Substitutions in a nanobody designed against a RelE/ParE family toxin

The target was a type II toxin-antitoxin system RelE/ParE family toxin from Sphingobacteriaceae, possibly one domain of it: MFNIHLLTAAEDEFSAAYDWYQNQQSELDNKFYHEISHYLSIIEINLYQFPVKYSEEFRSASINTFPFLIIYWIDEINQTVLVASIFHTSRDPKYF

The starting binder was a 120-residue nanobody: QVQLVETGGGLVQAGGSLRLSCAASGNTSNILYMGWFRQAPGKQRELVAAIFSDGVAGYADSVKGRFTISRDNTKGSVYLQMNSLKPEDTAVYYCAARVLGVGLGREPYWGRGTQVTVSS

The two are predicted to dock like this:
């Protein structure tokens, strides 16, 4: 079973987005959290479902209900999905 | 905590069928998905099939069209119907669950496994 590991940048981006949605409407923070958790489950079961982007190893999962991408790659040796970014789609992509 | 118990393994001839069952007990309210993994001698443990709480299922390419995963939401049980079995399907089959933890934490739970042997 592959495990999810969020790199520090992805953890920080998630926390910032969660706090931002909490300040907009209280229910939006929980909806965002559950949607991210759901996409992480899809990735755990279907490692290669989402398309490659930027290189042959980075994959991008587009979140349907929030303007975010999950950017990840697969470490098959350690059976780990490494999440590099939970990226807001309105930001300049060169920074991730 | 979640405990998983598999039943239904055994010896079957090629082309035959088996049905595996997995009973989940304990704190099952936060299960994100359940599934089946298998490990043949000298090989790494691999995903066979998984099912989400909403009933959406995923399959390894090697078993698509032959195996069907299903669940009984009232009992928290998960089943694997294995048809058209091949000698290559010989393995220990493990029930697994992924449980939501703190934050984005995701805890794995494993059963003890059940042997499936397919003779040629």
């Amino acid at each position: 079973m592959f495990n999810i590991h969020l790199l520090t940048a992805a953890e920080d981006e998630f926390s910032a987005a969660y706090d931002w949605y909490q300040n907009q409407q209280s229910e939006l923070d929980n909806k965002f959290y559950h949607e991210i958790s759901h996409y992480l489950s899809i990735i755990e079961i279907n490692l290669y479902q989402f398309p490659v982007k930027y290189s042959e190893e980075f994959r991008s999962a587009s979140i349907n209900t929030f303007p975010f991408l999950i950017i990840y790659w697969i470490d098959e040796i350690n059976q780990t999905v490494l999440v590099a970014s939970i990226f807001h789609t309105s930001r300049d992509p060169k920074y991730f | 905590q979640v405990q998983l118990v598999e039943t239904g393994g055994g010896l079957v001839q090629a082309g035959g069928s088996l049905r595996l069952s997995c009973a989940a007990s304990g704190n099952t309210s936060n299960i994100l998905y359940m599934g089946w993994f298998r490990q043949a001698p000298g090989k790494q443990r691999e995903l066979v099939a998984a099912i989400f709480s909403d009933g959406v299922a995923g399959y390894a390419d090697s078993v698509k069209g032959r195996f069907t995963i299903s669940r009984d939401n009232t009992k928290g049980s998960v089943y694997l119907q294995m048809n058209s079995l091949k000698p290559e399907d010989t393995a220990v089959y493990y029930c697994a669950a992924r449980v939501l933890g703190v934050g984005l934490g995701r805890e794995p739970y494993w059963g003890r496994g059940t042997q499936v042997t397919v003779s040629s």

The site centered on a helical stretch of the toxin, from Tyr33 to Ile45, together with its N-terminal residues. The nanobody's CDR1 and CDR2 lay against Ser41, Ile42, Glu44 and Ile45, while CDR3 reached from Met1 to a hydrophobic patch around Phe14. Numbering runs sequentially along each chain and follows no antibody scheme.

All structures and changes in binding described here were computed, and none was measured. Each candidate was built on the best design so far, the reference, and compared with it.

The first candidate carried P108D in CDR3, where the proline only grazed the toxin's Met1. It underperformed in silico. No reliable bound structure emerged, and so slight an original contact did little to explain the loss.

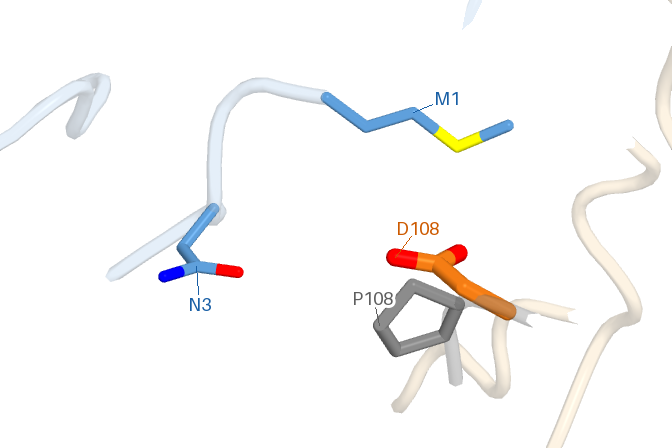
P108D near the toxin's Met1 and Asn3, with the old side chain in gray, the new one in orange and target residues in blue. In every panel, a dashed line is a polar contact in that particular model; the text counts only contacts that most of the models share.

P108W put a tryptophan in place of that same proline at the edge of the toxin's Met1. Computed binding went down sharply, again without a trustworthy placement. The large indole may have been hard to accommodate near the toxin's N-terminus.

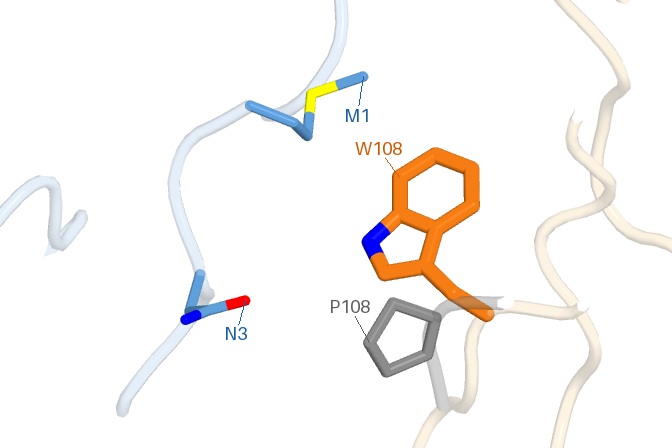
P108W beside Met1 and Asn3 of the toxin.

The next candidate combined Y33L with P108S. The nanobody's Tyr33, in CDR1, packed against the toxin's Ser41, Glu44 and Ile45 and hydrogen-bonded to Glu44, while Pro108 brushed Met1. The pair was predicted to weaken binding greatly, and the docking became uncertain. Leucine has neither the flat ring nor the hydroxyl of tyrosine, a plausible cost, but the serine could have contributed too.

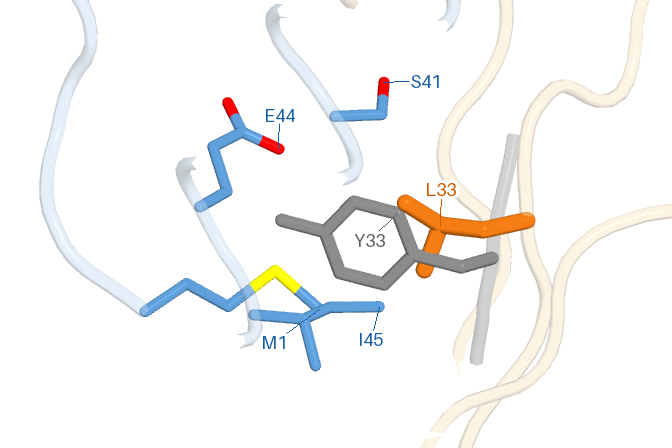
Y33L with the toxin's Met1, Ser41, Glu44 and Ile45.

L32I and A96I were then tried together. The nanobody's Leu32 made glancing contact with the toxin's Ser37 and Ser41, and its Ala96 with Met1. This candidate underperformed badly in silico and had no dependable bound structure. Those faint contacts did not account for it. Either branched isoleucine might have disturbed the packing that supports the nanobody's loops.

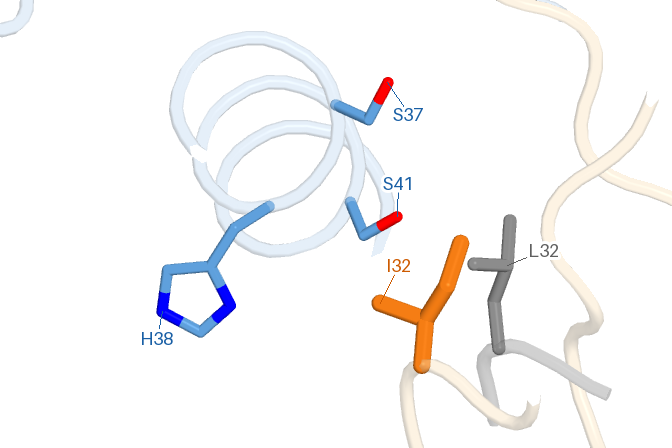
L32I near Ser37, His38 and Ser41 of the toxin.

R98K and L104R changed CDR3 at both ends of the site. Arg98 lay against the toxin's Met1, hydrogen-bonded to Asn3 and the Phe2 backbone, and formed a salt bridge with Glu44. Leu104 sat among the toxin's Phe14, Tyr33, Ile36 and Leu40. Computed binding fell steeply, and the complex could not be modelled with confidence. Lysine keeps the charge but cannot spread hydrogen bonds as a guanidinium group does, and arginine at 104 would bring a charge into a hydrophobic patch. Either could have been responsible.

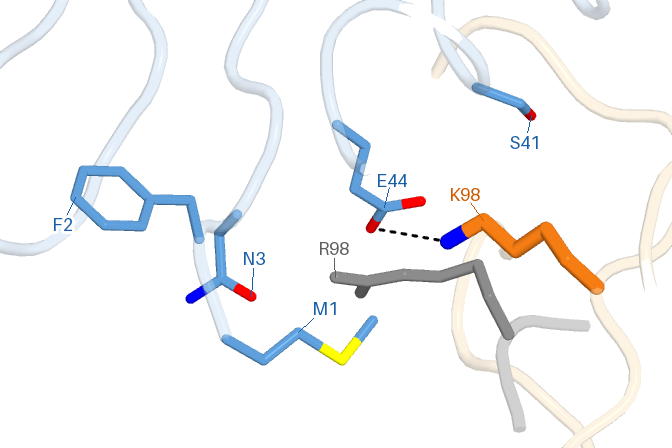
R98K with the toxin's Met1, Phe2, Asn3, Ser41 and Glu44.

Another candidate paired R98Q with L100F, replacing the arginine that linked the toxin's N-terminus to Glu44 and a leucine that rested on the toxin's Tyr33. Together they were predicted to weaken binding. The placement was again doubtful. Glutamine cannot form a salt bridge, although its effect could not be separated from that of the bulkier phenylalanine.

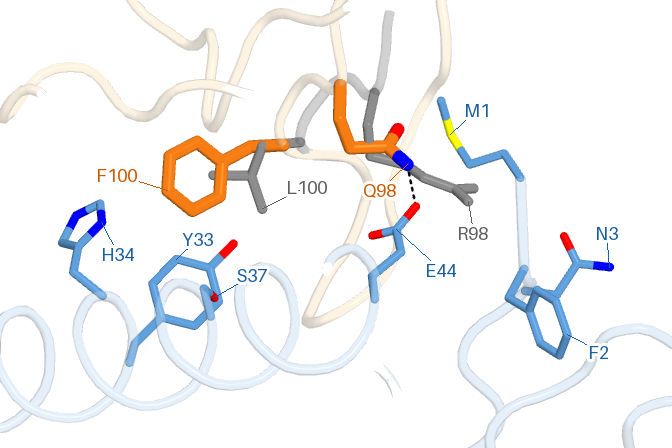
R98Q and L100F with toxin residues including Met1, Phe2, Asn3, Tyr33 and Glu44.

R98Y altered only the arginine, with its contacts to the toxin's Met1, Phe2, Asn3 and Glu44. Computed binding went down, with no convincing bound structure. Here the loss belonged to position 98 alone, suggesting that an aromatic ring and hydroxyl could not stand in for a positive group that reaches both a backbone carbonyl and a carboxylate.

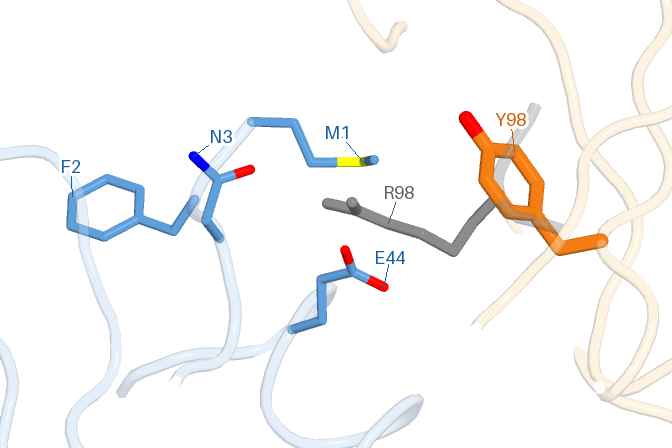
R98Y beside the toxin's Met1, Phe2, Asn3 and Glu44.

In CDR2, F52Q replaced a phenylalanine that lay across the toxin's Ser41, Ile42 and Ile45. The candidate outperformed the reference in silico and took its place. Gln52 kept the packing on Ser41 and Ile45 and formed hydrogen bonds to His38 and the Ile42 backbone. The backbone of the nanobody's Ala57 also gained a hydrogen bond to the toxin's Asn46. The new polar contacts may have helped, and a slimmer, more flexible side chain may have let CDR2 settle better against the helix.

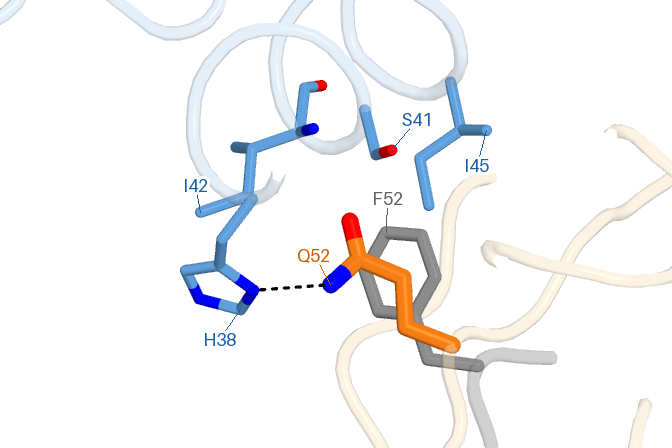
F52Q with His38, Ser41, Ile42 and Ile45 of the toxin.

P108D was now made on the Gln52 background, where the proline still only skimmed the toxin's Met1. This time it was predicted to strengthen binding, and it joined F52Q in the reference. Asp108 packed against Met1, while the nanobody's Arg98 lost its hydrogen bond to Asn3 and its Arg106 lost packing on the toxin's Ile4 and Leu40. These shifts gave no obvious reason for a gain. The same substitution had hurt the starting design, so its value evidently depended on context, perhaps on how CDR2 seated the nanobody.

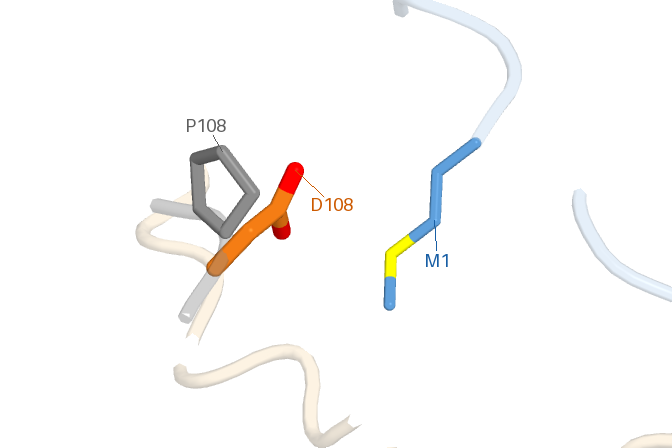
P108D next to the toxin's Met1.

G58H and R106Q came next. The nanobody's Gly58 lay at the fringe of the toxin's Ile45 and Asn46, while Arg106 hydrogen-bonded to Ser37 and Ser41 and formed a salt bridge with Glu44. The pair produced a large drop in computed binding and left the docking unresolved. Glutamine is shorter than arginine and uncharged, so it probably could not span those partners. A histidine where there had been no side chain might also have crowded the interface.

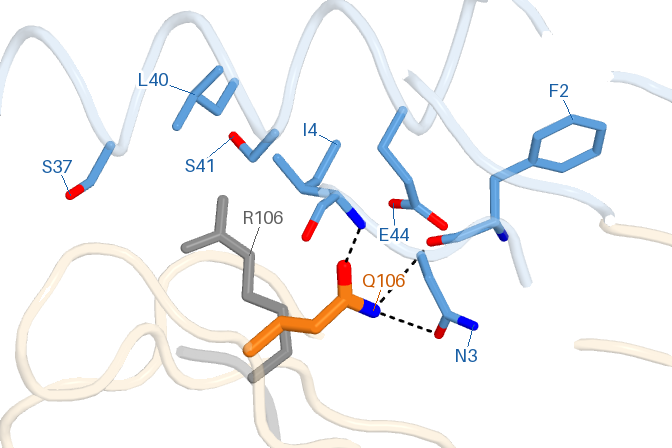
R106Q among toxin residues including Ser37, Leu40, Ser41 and Glu44.

N30S changed a CDR1 asparagine that had no persistent contact with the toxin. Computed binding stayed about level, and the reference was kept. The serine found no stable partner either, as might be expected for an exchange of small polar residues outside the interface.

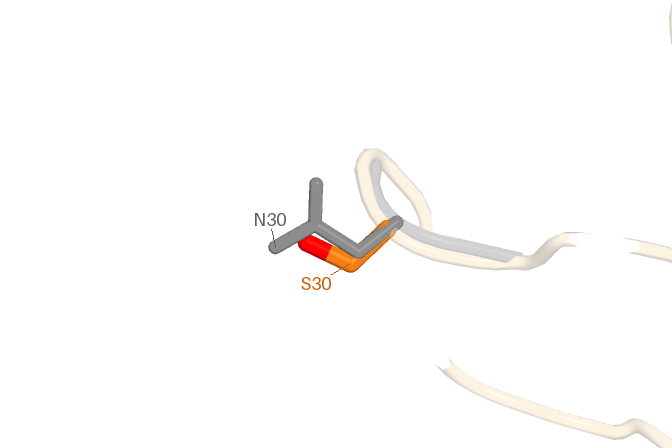
N30S, with no toxin residue close enough to be drawn.

V56I lengthened a CDR2 valine that lightly touched the toxin's Ile42, Ile45 and Asn46. The candidate performed much like the reference in silico and was not carried forward. Ile56 did pack on Ile42, but a little extra hydrophobic contact at the rim apparently counted for little.

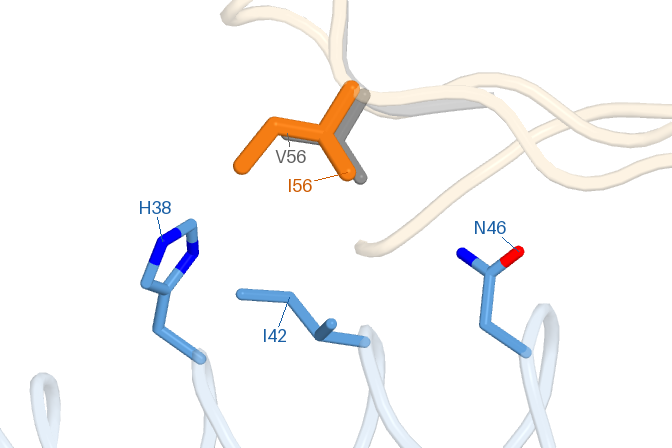
V56I near the toxin's His38, Ile42 and Asn46.

Q52L was then combined with L100P. Gln52 had been packing on the toxin's Ser41 and Ile45 and hydrogen-bonding to His38 and the Ile42 backbone, and Leu100 had been resting on the toxin's Tyr33. Computed binding went up, and both substitutions entered the reference alongside P108D. Leu52 retained the packing without the hydrogen bonds, and Pro100 kept only a faint contact with that tyrosine. The glutamine's hydrogen bonds were therefore dispensable in this setting. Leucine may suit the nonpolar surface of Ile45 while being less bulky than phenylalanine, and proline may have stiffened CDR3 in a useful shape, but neither substitution was tested alone.

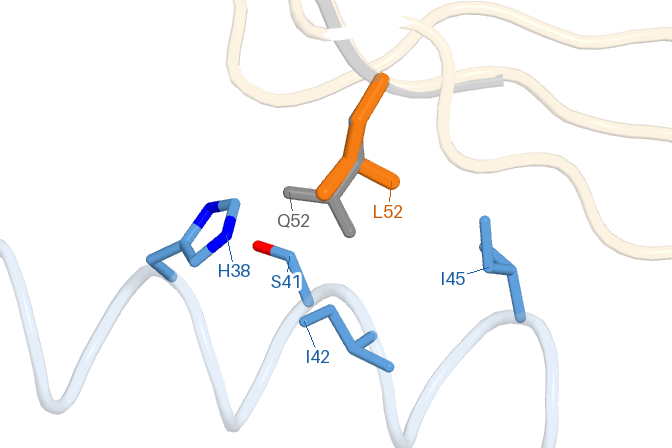
Q52L with the toxin's His38, Ser41, Ile42 and Ile45.

V56I was tried on this new background, with the valine still just within reach of the toxin's Ile42, Ile45 and Asn46. Predicted binding was essentially unchanged, so the valine stayed. The isoleucine again packed on Ile42, reinforcing the impression that this contact added little.

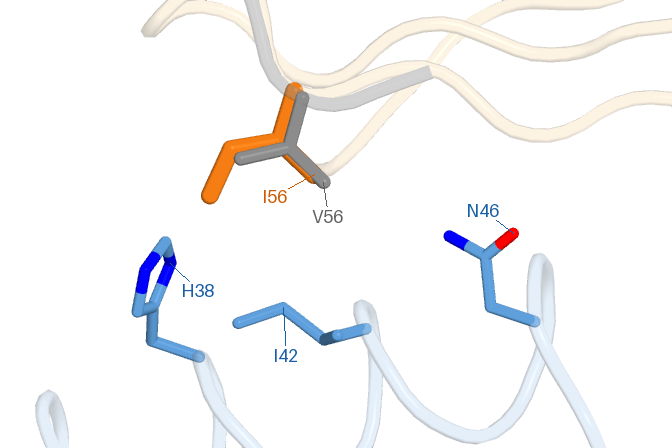
V56I beside His38, Ile42 and Asn46 of the toxin.

R106A truncated the CDR3 arginine that hydrogen-bonded to the toxin's Ser41 and to both the side chain and backbone of Ser37, and paired with Glu44. It was predicted to weaken binding severely. Ala106 made no lasting contact with the toxin. This single substitution isolated the arginine's importance, most likely because its long, charged side chain tied together successive turns of the helix.

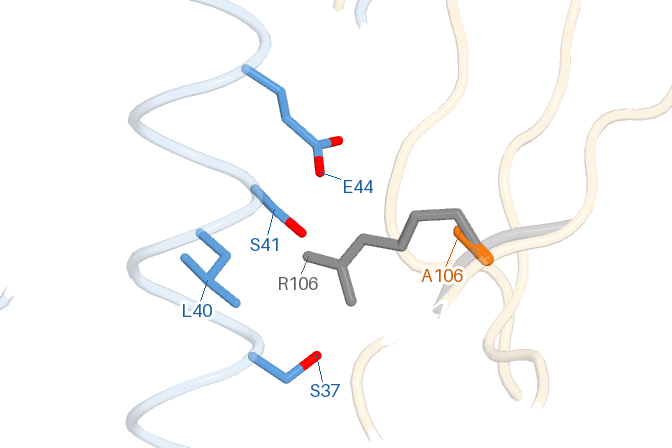
R106A with the toxin's Ser37, Leu40, Ser41 and Glu44.

V56W placed a large aromatic residue where valine had skirted the toxin's Ile42, Ile45 and Asn46. The candidate underperformed in silico. Trp56 packed on Ile42 and Ile45, and the nanobody's Leu47 and Arg98 gained packing on Ile45 and Glu44, respectively. However, the hydrogen bonds from the nanobody's Asp54 to His38 and from its Ala57 backbone to Asn46 disappeared. The indole probably displaced CDR2 in a way that isoleucine had not, and the added packing did not compensate.

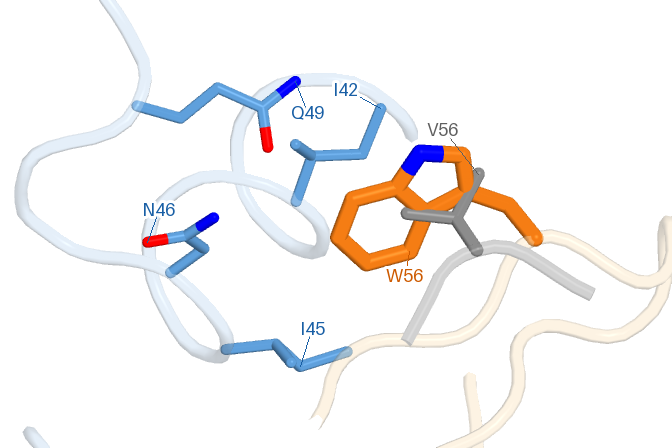
V56W near the toxin's Ile42, Ile45, Asn46 and Gln49.

Y33R replaced the CDR1 tyrosine that covered the toxin's Ser41, Glu44 and Ile45 and hydrogen-bonded to Glu44. Computed binding declined. Arg33 packed only on Ile45 and formed no salt bridge with Glu44. Elsewhere, the nanobody's Leu52 gained contact with Ile42 and its Arg98 recovered the hydrogen bond to Asn3. Glu44 was already paired with Arg98 and Arg106, so further positive charge probably offered less than the tyrosine's ring and hydroxyl.

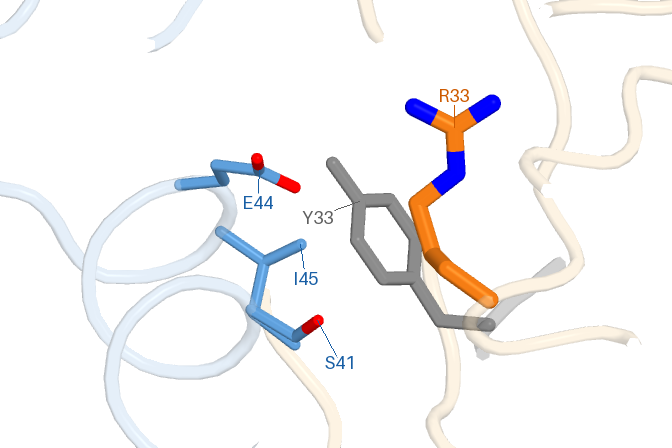
Y33R with Ser41, Glu44 and Ile45 of the toxin.

The best design overall carried F52L, L100P and P108D relative to the start. It far outperformed the starting nanobody in silico, and its interface was predicted with confidence.

Its sequence was: QVQLVETGGGLVQAGGSLRLSCAASGNTSNILYMGWFRQAPGKQRELVAAILSDGVAGYADSVKGRFTISRDNTKGSVYLQMNSLKPEDTAVYYCAARVPGVGLGREDYWGRGTQVTVSS

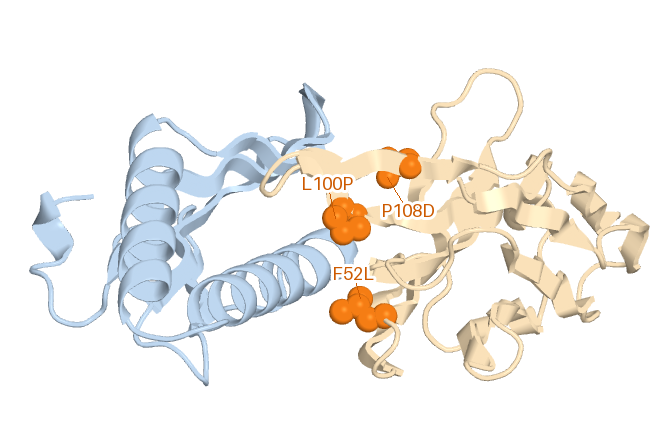
The final complex, with the toxin in pale blue, the nanobody in pale orange and the side chains that differ from the start as orange spheres.

The predictions favored a binder organized around the toxin's Glu44. That meant arginine at nanobody position 106, also reaching Ser37 and Ser41, arginine at 98, also reaching the Phe2 backbone, and tyrosine at 33, supplying both packing and a hydrogen bond. Every candidate that changed one of these lost computed binding. The nanobody's Leu104 filled the patch formed by the toxin's Leu6, Phe14, Tyr33, Ile36, Ser37 and Leu40, which argued for a hydrophobic side chain there, although it was never varied alone. The Gly103 backbone bonded to the toxin's Tyr33, and framework Phe37 packed on Met1.

In CDR2, the predictions favored a medium-sized side chain at 52 against the toxin's Ser41 and Ile45, with room for the nanobody's Asp54 and Ala57 to hydrogen-bond to His38 and Asn46. Proline at 100 was favored in company with Leu52, and aspartate at 108 only once Phe52 had been replaced. The modelling argued against tryptophan at 56 or 108, against removing either arginine, and against trading the CDR1 tyrosine for more positive charge.